# Variants of a minibinder against a CREG-like beta-barrel protein

The target is a bacterial CREG-like beta-barrel domain-containing protein.

Target sequence: MTSFDEALRALLRSERQGLLSTISLRHPGYPFGSVVPYALFETGEPVLYLSRLAVHTQNLISDPRSSLLVSDSASPEVQPARATLIGTCRSLAGGMQEAARSAFASRHPQSEALALPGFSAFRLQVKEVRWVGGFAAAAWLRGDAVRGS

Starting binder sequence: SEELTDEEAEEELRRLLEEIRENYGDIDEDPEEDGITEEQEEELMGFVREIMNKGLNAAVRYARAWIYFNADDPELMRLFGRVLKKVLQ

Here is the predicted structure of the unmutated complex.
Amino acid sequence: MTSFDEALRALLRSERQGLLSTISLRHPGYPFGSVVPYALFETGEPVLYLSRLAVHTQNLISDPRSSLLVSDSASPEVQPARATLIGTCRSLAGGMQEAARSAFASRHPQSEALALPGFSAFRLQVKEVRWVGGFAAAAWLRGDAVRGS
Amino acid sequence: SEELTDEEAEEELRRLLEEIRENYGDIDEDPEEDGITEEQEEELMGFVREIMNKGLNAAVRYARAWIYFNADDPELMRLFGRVLKKVLQ
Repeated sequence: MTSFDEALRALLRSERQGLLSTISLRHPGYPFGSVVPYALFETGEPVLYLSRLAVHTQNLISDPRSSLLVSDSASPEVQPARATLIGTCRSLAGGMQEAARSAFASRHPQSEALALPGFSAFRLQVKEVRWVGGFAAAAWLRGDAVRGS
Repeated sequence: SEELTDEEAEEELRRLLEEIRENYGDIDEDPEEDGITEEQEEELMGFVREIMNKGLNAAVRYARAWIYFNADDPELMRLFGRVLKKVLQ
């Protein structure tokens, strides 16, 4: 049997995109959903590579509270295994941008044009995870479950 | 192995522009209907010109990245289509 933490980390490693929920700047208090590609920083935390012009990026700059929903895209089930990572999503400090771009290039060949004008990397600092497994197994996991320690 | 000739790269950019037109509607519609300002369009034009100065292969990579990262935002895709059209003119 795989622990929920191990299952979570396996799902995050196997998937490449998720549903990002941000707090709408245009419609305050309303959620805004967008599909985004992600990579994993060396710590296991999700890294997003976002255009400064995108709606979800403007939302995050205004209010970093967010979630990333990742589901098992290979599952034939109507209700696949999935995780909701709840936290804050902020632009990485300049010194960490290159590491984040490298993580993206290894996962997303379309990002081969590194240091794209108008893009920057954001890190989702995970506060808590809602895990839902394939056999109706569900748990709330601590945010550090993504890190493997 | 992924380097294109200038002719191939220009053809690829035109193909990507047509892909935007096919999937995101009329790129020539009033940008104010999309909530896009003139300042935002000029900012993107500046980014594209900066990339074009590095060569057409760099422009192809930027366009592919734009599509990949912004596919869920039709207004940004149409904006990019307008800018690409102007640059390829």

All structures and binding changes described here are computed predictions, not experimental observations.

## Binder helix 3 and the loop that follows it

The first step makes D72→E, a variant that will presumably bind on par with the baseline (the best design so far, here the starting binder). In the loop after helix 3, D72 lies against target S34 and hydrogen-bonds to the backbone of target V35. The longer glutamate keeps the charge and touches V35 without that bond, which suggests that the bond is dispensable. The baseline keeps D72.

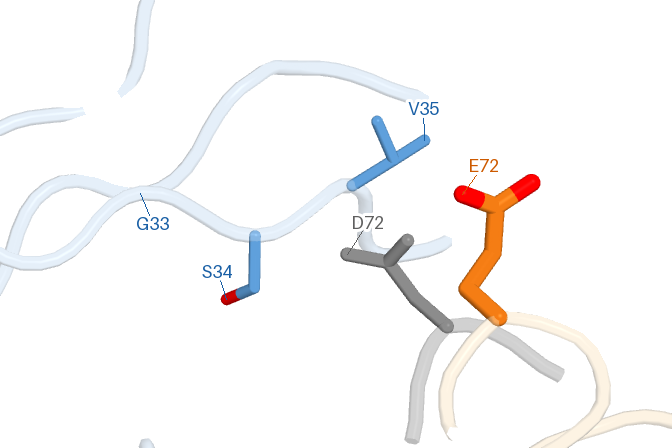
D72→E beside target G33, S34 and V35, with the old side chain in gray, the new one in orange and target residues in blue. Dashes in these pictures mark polar contacts in a single prediction; a bond that most other predictions lack is treated as absent in the text.

Modelled in complex with the target, the Y68→K variant is seemingly no different as a binder. Y68, in helix 3, rests on target P37, H108 and Q110 and forms a hydrogen bond with H108, whereas lysine only grazes H108 and Q110. The contacts do not explain why this loss is tolerated. Y68 stays.

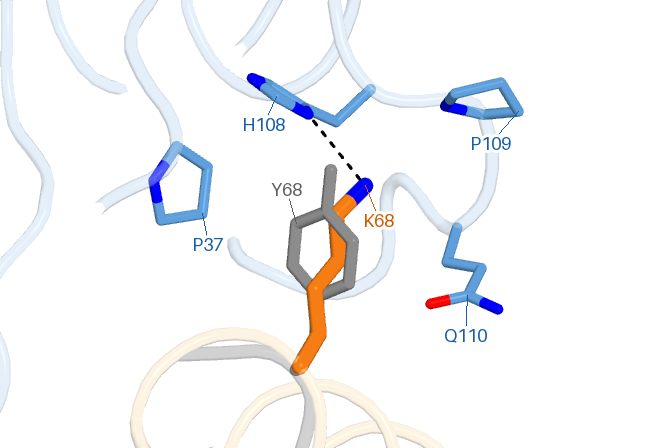
Y68→K with target P37, H108, P109 and Q110.

Predicted affinity after F69→L is greatly improved. F69, in helix 3, sits in a largely hydrophobic patch formed by target P37, Y49, F104, S111 and F119, and leucine reaches all of these except P37. Nearby, binder A65 gains contact with target S111 and binder D72 settles against target V35, while binder Y68 leaves P37. The smaller side chain may fit better among the target's aromatic rings and let the helix seat differently. This variant becomes the baseline.

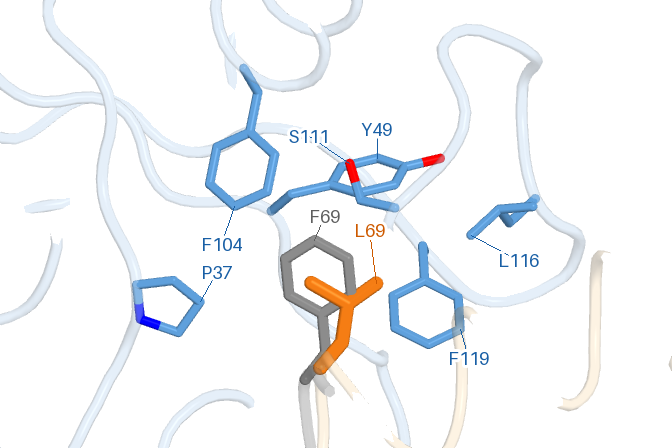
F69→L among target P37, Y49, F104, S111 and F119.

If A65→Q is tested, it should come out level with the baseline. A65, in helix 3, touches target S111 and L116. Glutamine keeps both and reaches target E112, hydrogen-bonding to its backbone, while binder R61 gains a salt bridge to the same residue. Binder L69 loses S111, however, and this loss or the cost of stripping water from polar groups may cancel the gains. The edit is not kept.

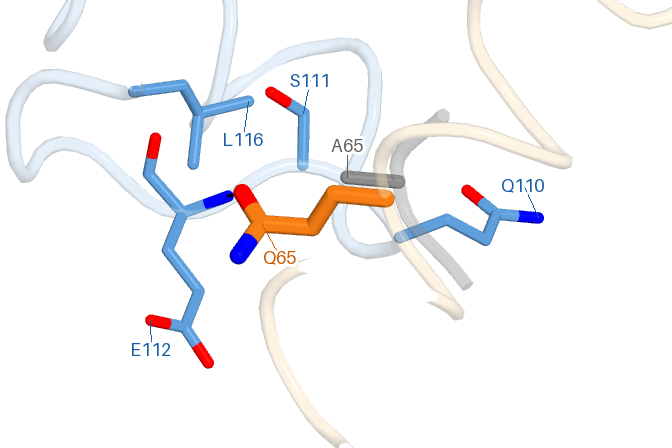
A65→Q near target Q110, S111, E112 and L116.

## Binder helices 4 and 2

D73→M + L76→Y is predicted to render the binder far less potent at binding the target. Loop residue D73 brushes target A54 and V55, whereas methionine finds no lasting contact. In helix 4, L76 lies on target L53 and A54; tyrosine shifts to A54 and V55 and hydrogen-bonds to the V55 backbone. Either leaving L53 or removing the loop's charge could be responsible, and this step cannot separate them. Both edits are dropped.

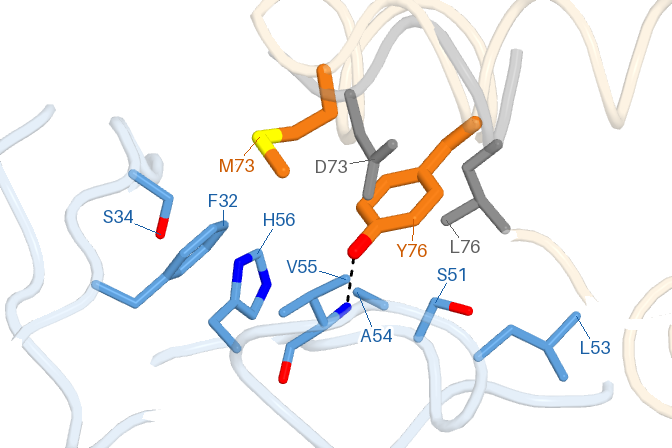
D73→M + L76→Y with nearby target residues, including L53, A54 and V55.

The F47→L variant is expected to show weaker binding than the baseline. From helix 2, the F47 ring spans target R52, P117 and G118, but leucine reaches only P117. The substitution that helps at binder position 69 thus hurts here, probably because a broad, flat ring is better at covering two target loops at once. F47 remains.

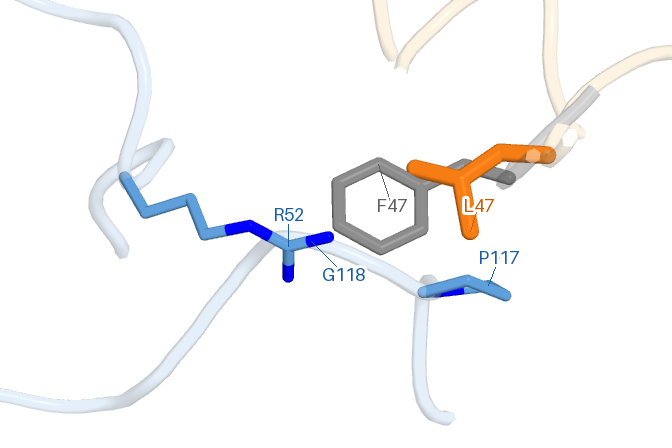
F47→L against target R52, P117 and G118.

In the modelled complex, the L76→K variant appears to be a weaker binder. Lysine keeps the contact with target L53 but gives up A54, and it brings a charge to two nonpolar side chains. Both replacements tried at binder position 76 lose one member of this pair, which suggests that leucine suits the site by covering both. L76 is retained.

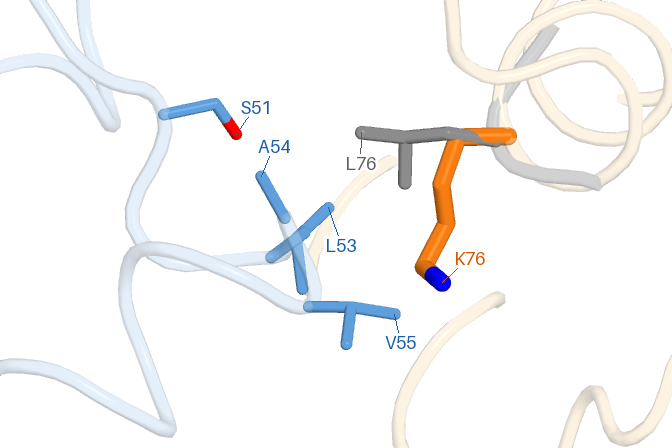
L76→K beside target S51, L53, A54 and V55.

## The end of binder helix 3

After Y68→N + N70→S, computed affinity for the target is sharply reduced. Asparagine at binder position 68 loses the tyrosine's hydrogen bond and packing with target H108 and only skims Q110. In the adjoining loop, binder N70 has marginal contacts with target S51, A54 and F119, of which serine keeps just the last. The larger change in contacts is at position 68, though the pair alone cannot assign the cause. Neither edit is kept.

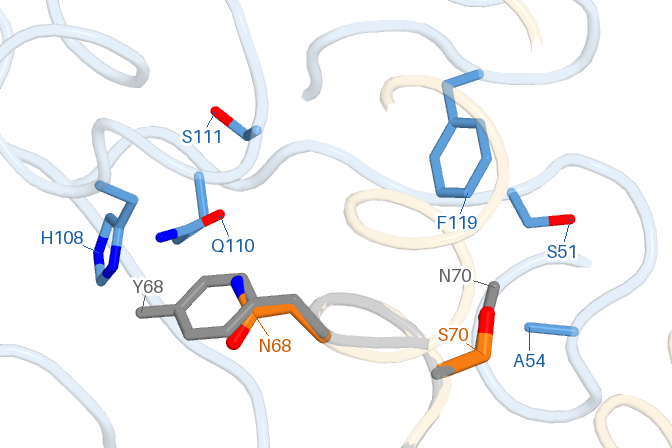
Y68→N + N70→S with target S51, A54, H108, Q110 and F119.

Tested alone, Y68→N should come out far behind the baseline, so this edit needs no help from N70→S to cause a large predicted loss. The contacts with target H108 and Q110 give way to a faint one with P37. Binder L69 also loses target S111, and a new hydrogen bond from binder D73 to the target V55 backbone does not compensate. Lysine also lacks the H108 bond yet is tolerated in the earlier F69 background, so side-chain length and nonpolar surface may matter more than the bond. The baseline is unchanged.

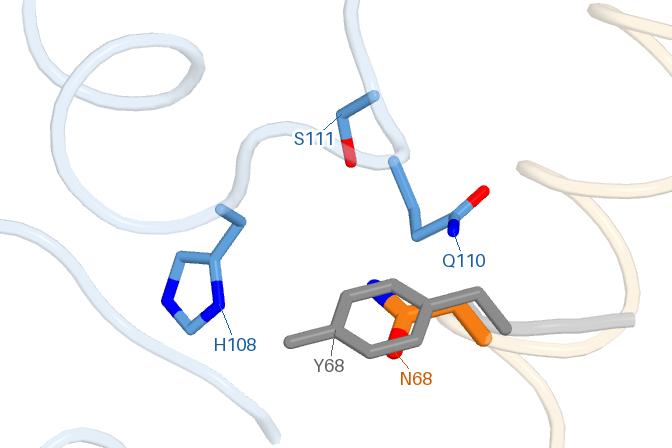
Y68→N near target H108, Q110 and S111.

## Binder helix 2 and the loop before it

By prediction, L44→P may leave the binder less potent at binding than the baseline. Both residues touch target L53, so the contacts do not account for the difference. Proline lacks the amide hydrogen needed for helical hydrogen bonding and plausibly destabilizes helix 2. L44 stays.

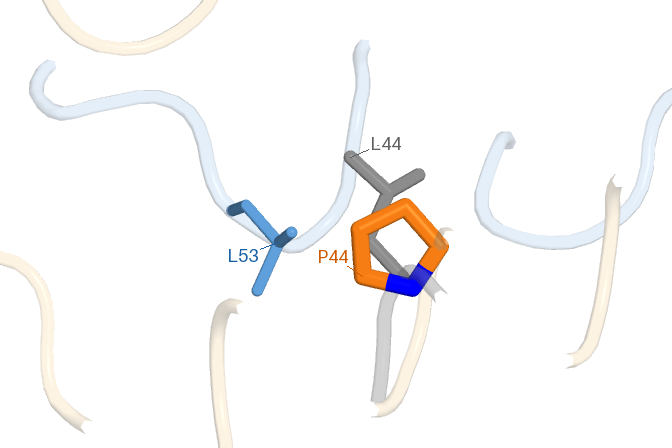
L44→P next to target L53.

The I36→Y + I51→M variant is predicted to show stronger binding than the baseline. Loop residue I36 has no persistent contact with the target, whereas tyrosine lies against target L53 and hydrogen-bonds to its backbone. In helix 2, methionine meets target P117 just as I51 does. The tyrosine's added reach is a plausible source of the gain, but neither edit is examined alone. Both enter the baseline.

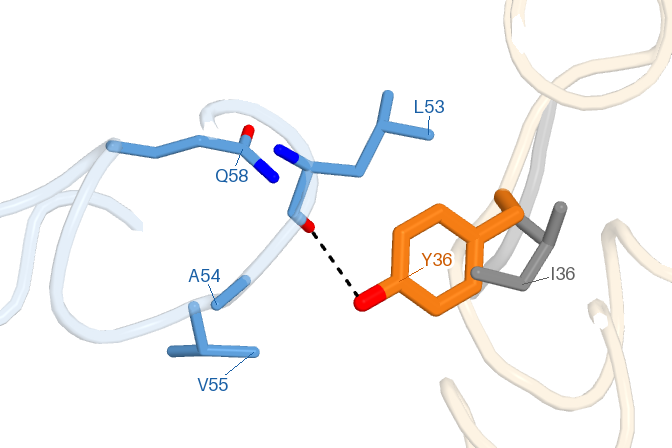
I36→Y with target L53, A54, V55 and Q58.

## Binder helix 3 and outlying positions

The W66→M variant, modelled with the target, is seemingly a stronger binder. This helix 3 position touches target F119 before and after, so the contacts offer no direct explanation. The bulky indole may crowd a site that a smaller hydrophobic side chain fills more comfortably. M66 is carried forward.

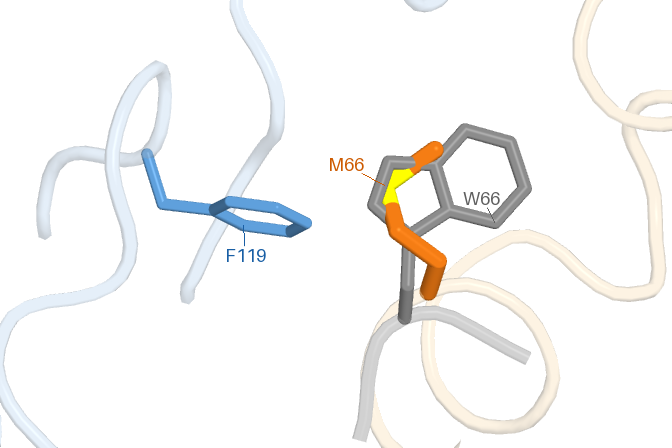
W66→M against target F119.

Predicted affinity after Y62→D is reduced. Y62, in helix 3, covers target L116, P117 and F119 and hydrogen-bonds to the P117 backbone. Aspartate retains only L116, and binder R61 loses its contact with target E112. A short, charged side chain is probably a poor match for this hydrophobic stretch. Y62 is kept.

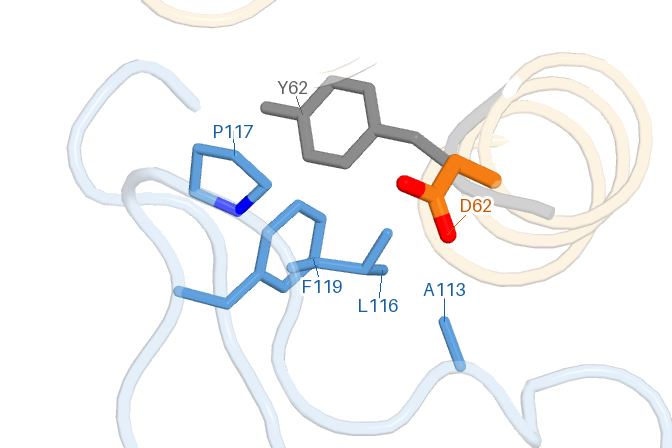
Y62→D among target A113, L116, P117 and F119.

In a test, S1→Q should finish level with the baseline. Neither residue at the binder's N-terminus engages the target in a sustained way, which is consistent with a neutral result. S1 remains.

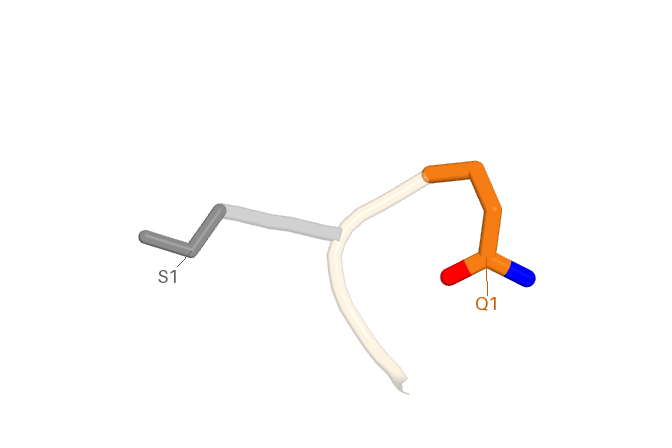
S1→Q, with the old binder overlaid on the new pose and no target residue near enough to draw.

M66→F is expected to leave the binder about as potent at binding as the baseline. Phenylalanine rests on target F119, as methionine does. An aromatic ring is therefore acceptable here, and the drawback of tryptophan is more likely its size. The baseline keeps M66.

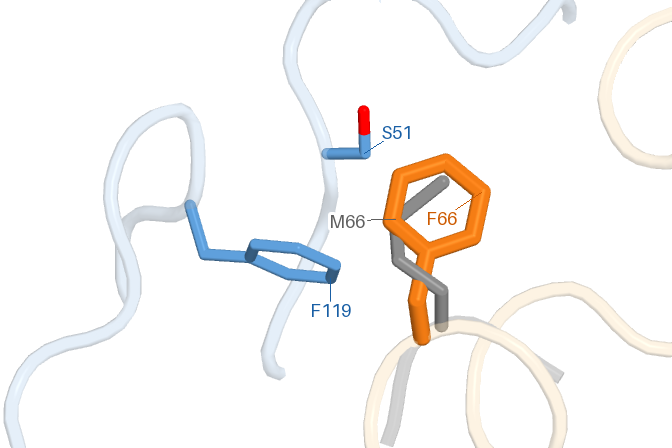
M66→F beside target S51 and F119.

The R64→K variant is predicted to bind on par with the baseline. R64, in helix 3, makes only glancing contact with target Q110, and lysine makes none that persists. The edit conserves the positive charge at a peripheral position, where there seems little to lose. It is not adopted.

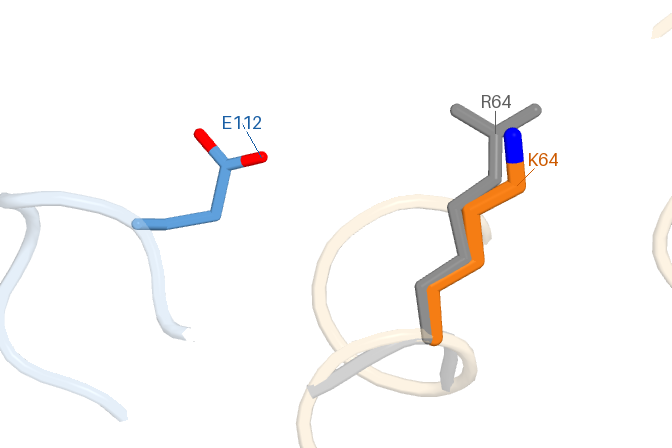
R64→K near target E112.

Modelled in the complex, the L44→M + Y68→E variant seems a weaker binder. Methionine preserves the helix 2 contact with target L53. Glutamate still touches target Q110 but loses both the packing and the hydrogen bond with H108, and binder A65 parts from target S111. The result fits the idea that position 68 prefers a long side chain with ample nonpolar surface, although a contribution from L44→M cannot be excluded. Both edits are dropped.

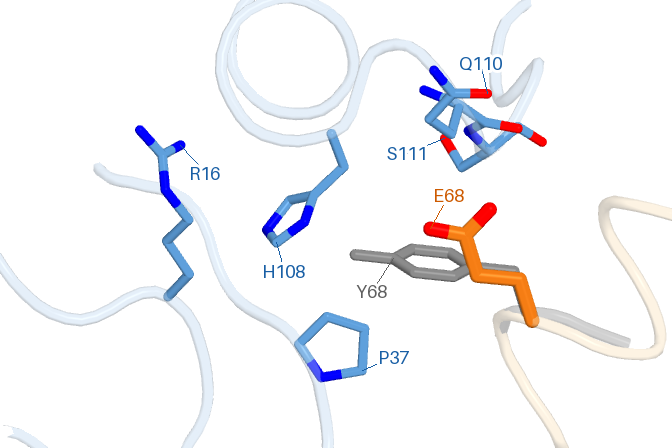
Y68→E with target R16, P37, H108, Q110 and S111.

After D72→V, computed affinity is reduced. Valine still touches target V35 but loses the hydrogen bond to its backbone, and binder L69 loses contact with target Y49. Glutamate gives up the same bond without penalty in the starting binder, so the likelier cause is the loss of an acidic group or the strain of a β-branched residue in this loop. D72 stays.

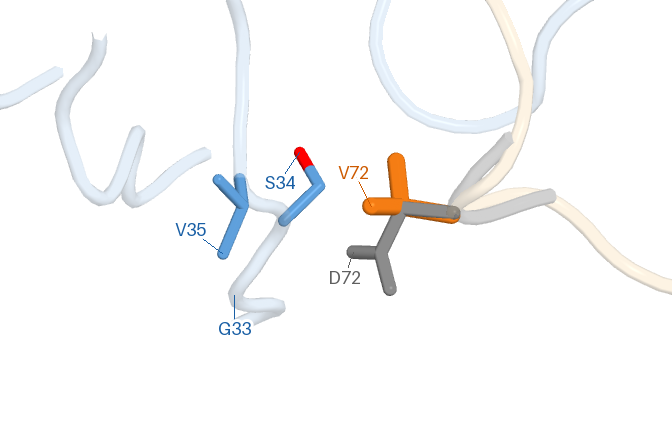
D72→V beside target G33, S34 and V35.

## The interface as a whole

The best design overall carries I36→Y + I51→M + W66→M + F69→L. It is predicted to bind far better than the starting binder, and its interface is modelled with confidence.

Final binder sequence: SEELTDEEAEEELRRLLEEIRENYGDIDEDPEEDGYTEEQEEELMGFVREMMNKGLNAAVRYARAMIYLNADDPELMRLFGRVLKKVLQ

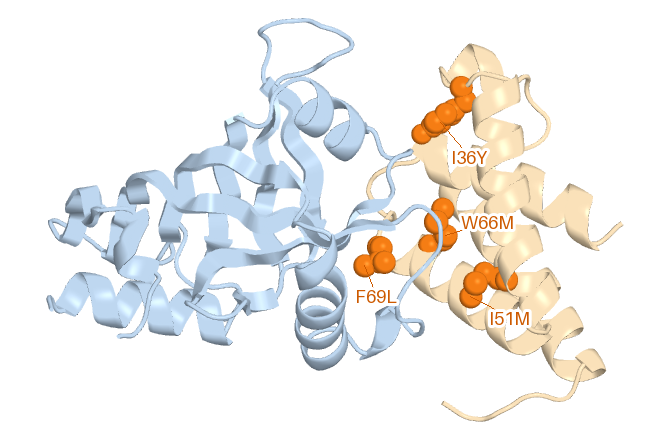
The final complex, with the target in pale blue, the binder in pale orange and the side chains that differ from the start as orange spheres.

The predictions favor a binder whose helix 3 meets the target's aromatic patch with hydrophobic side chains of moderate size. Leucine at position 69, facing target Y49, F104, S111 and F119, gives the largest single gain, and methionine or phenylalanine suits position 66. Rings are favored where a broader surface needs covering: binder Y62 over target L116, P117 and F119, and binder F47 across target R52, P117 and G118. Position 68 does well with tyrosine against target H108 and Q110, although lysine is tolerated in the starting background.

Around target L53 and A54, the favored design offers mainly nonpolar contact through L44, L76 and Y36, with the benefit of Y36 established only together with M51. Binder E43 adds a salt bridge to target R52, and binder D72 and D73 hydrogen-bond to the backbones of target V35 and V55, respectively. Of these three acidic positions, only 72 is varied alone, and it accepts either acidic residue.

The predictions disfavor excess bulk at binder positions 66 and 69, short polar residues at 62 and 68, leucine in place of the ring at 47, lysine at 76, valine at 72 and proline at 44 within helix 2. An added hydrogen bond does not by itself ensure better predicted binding, and matching the size of each hydrophobic side chain to its site appears to matter more.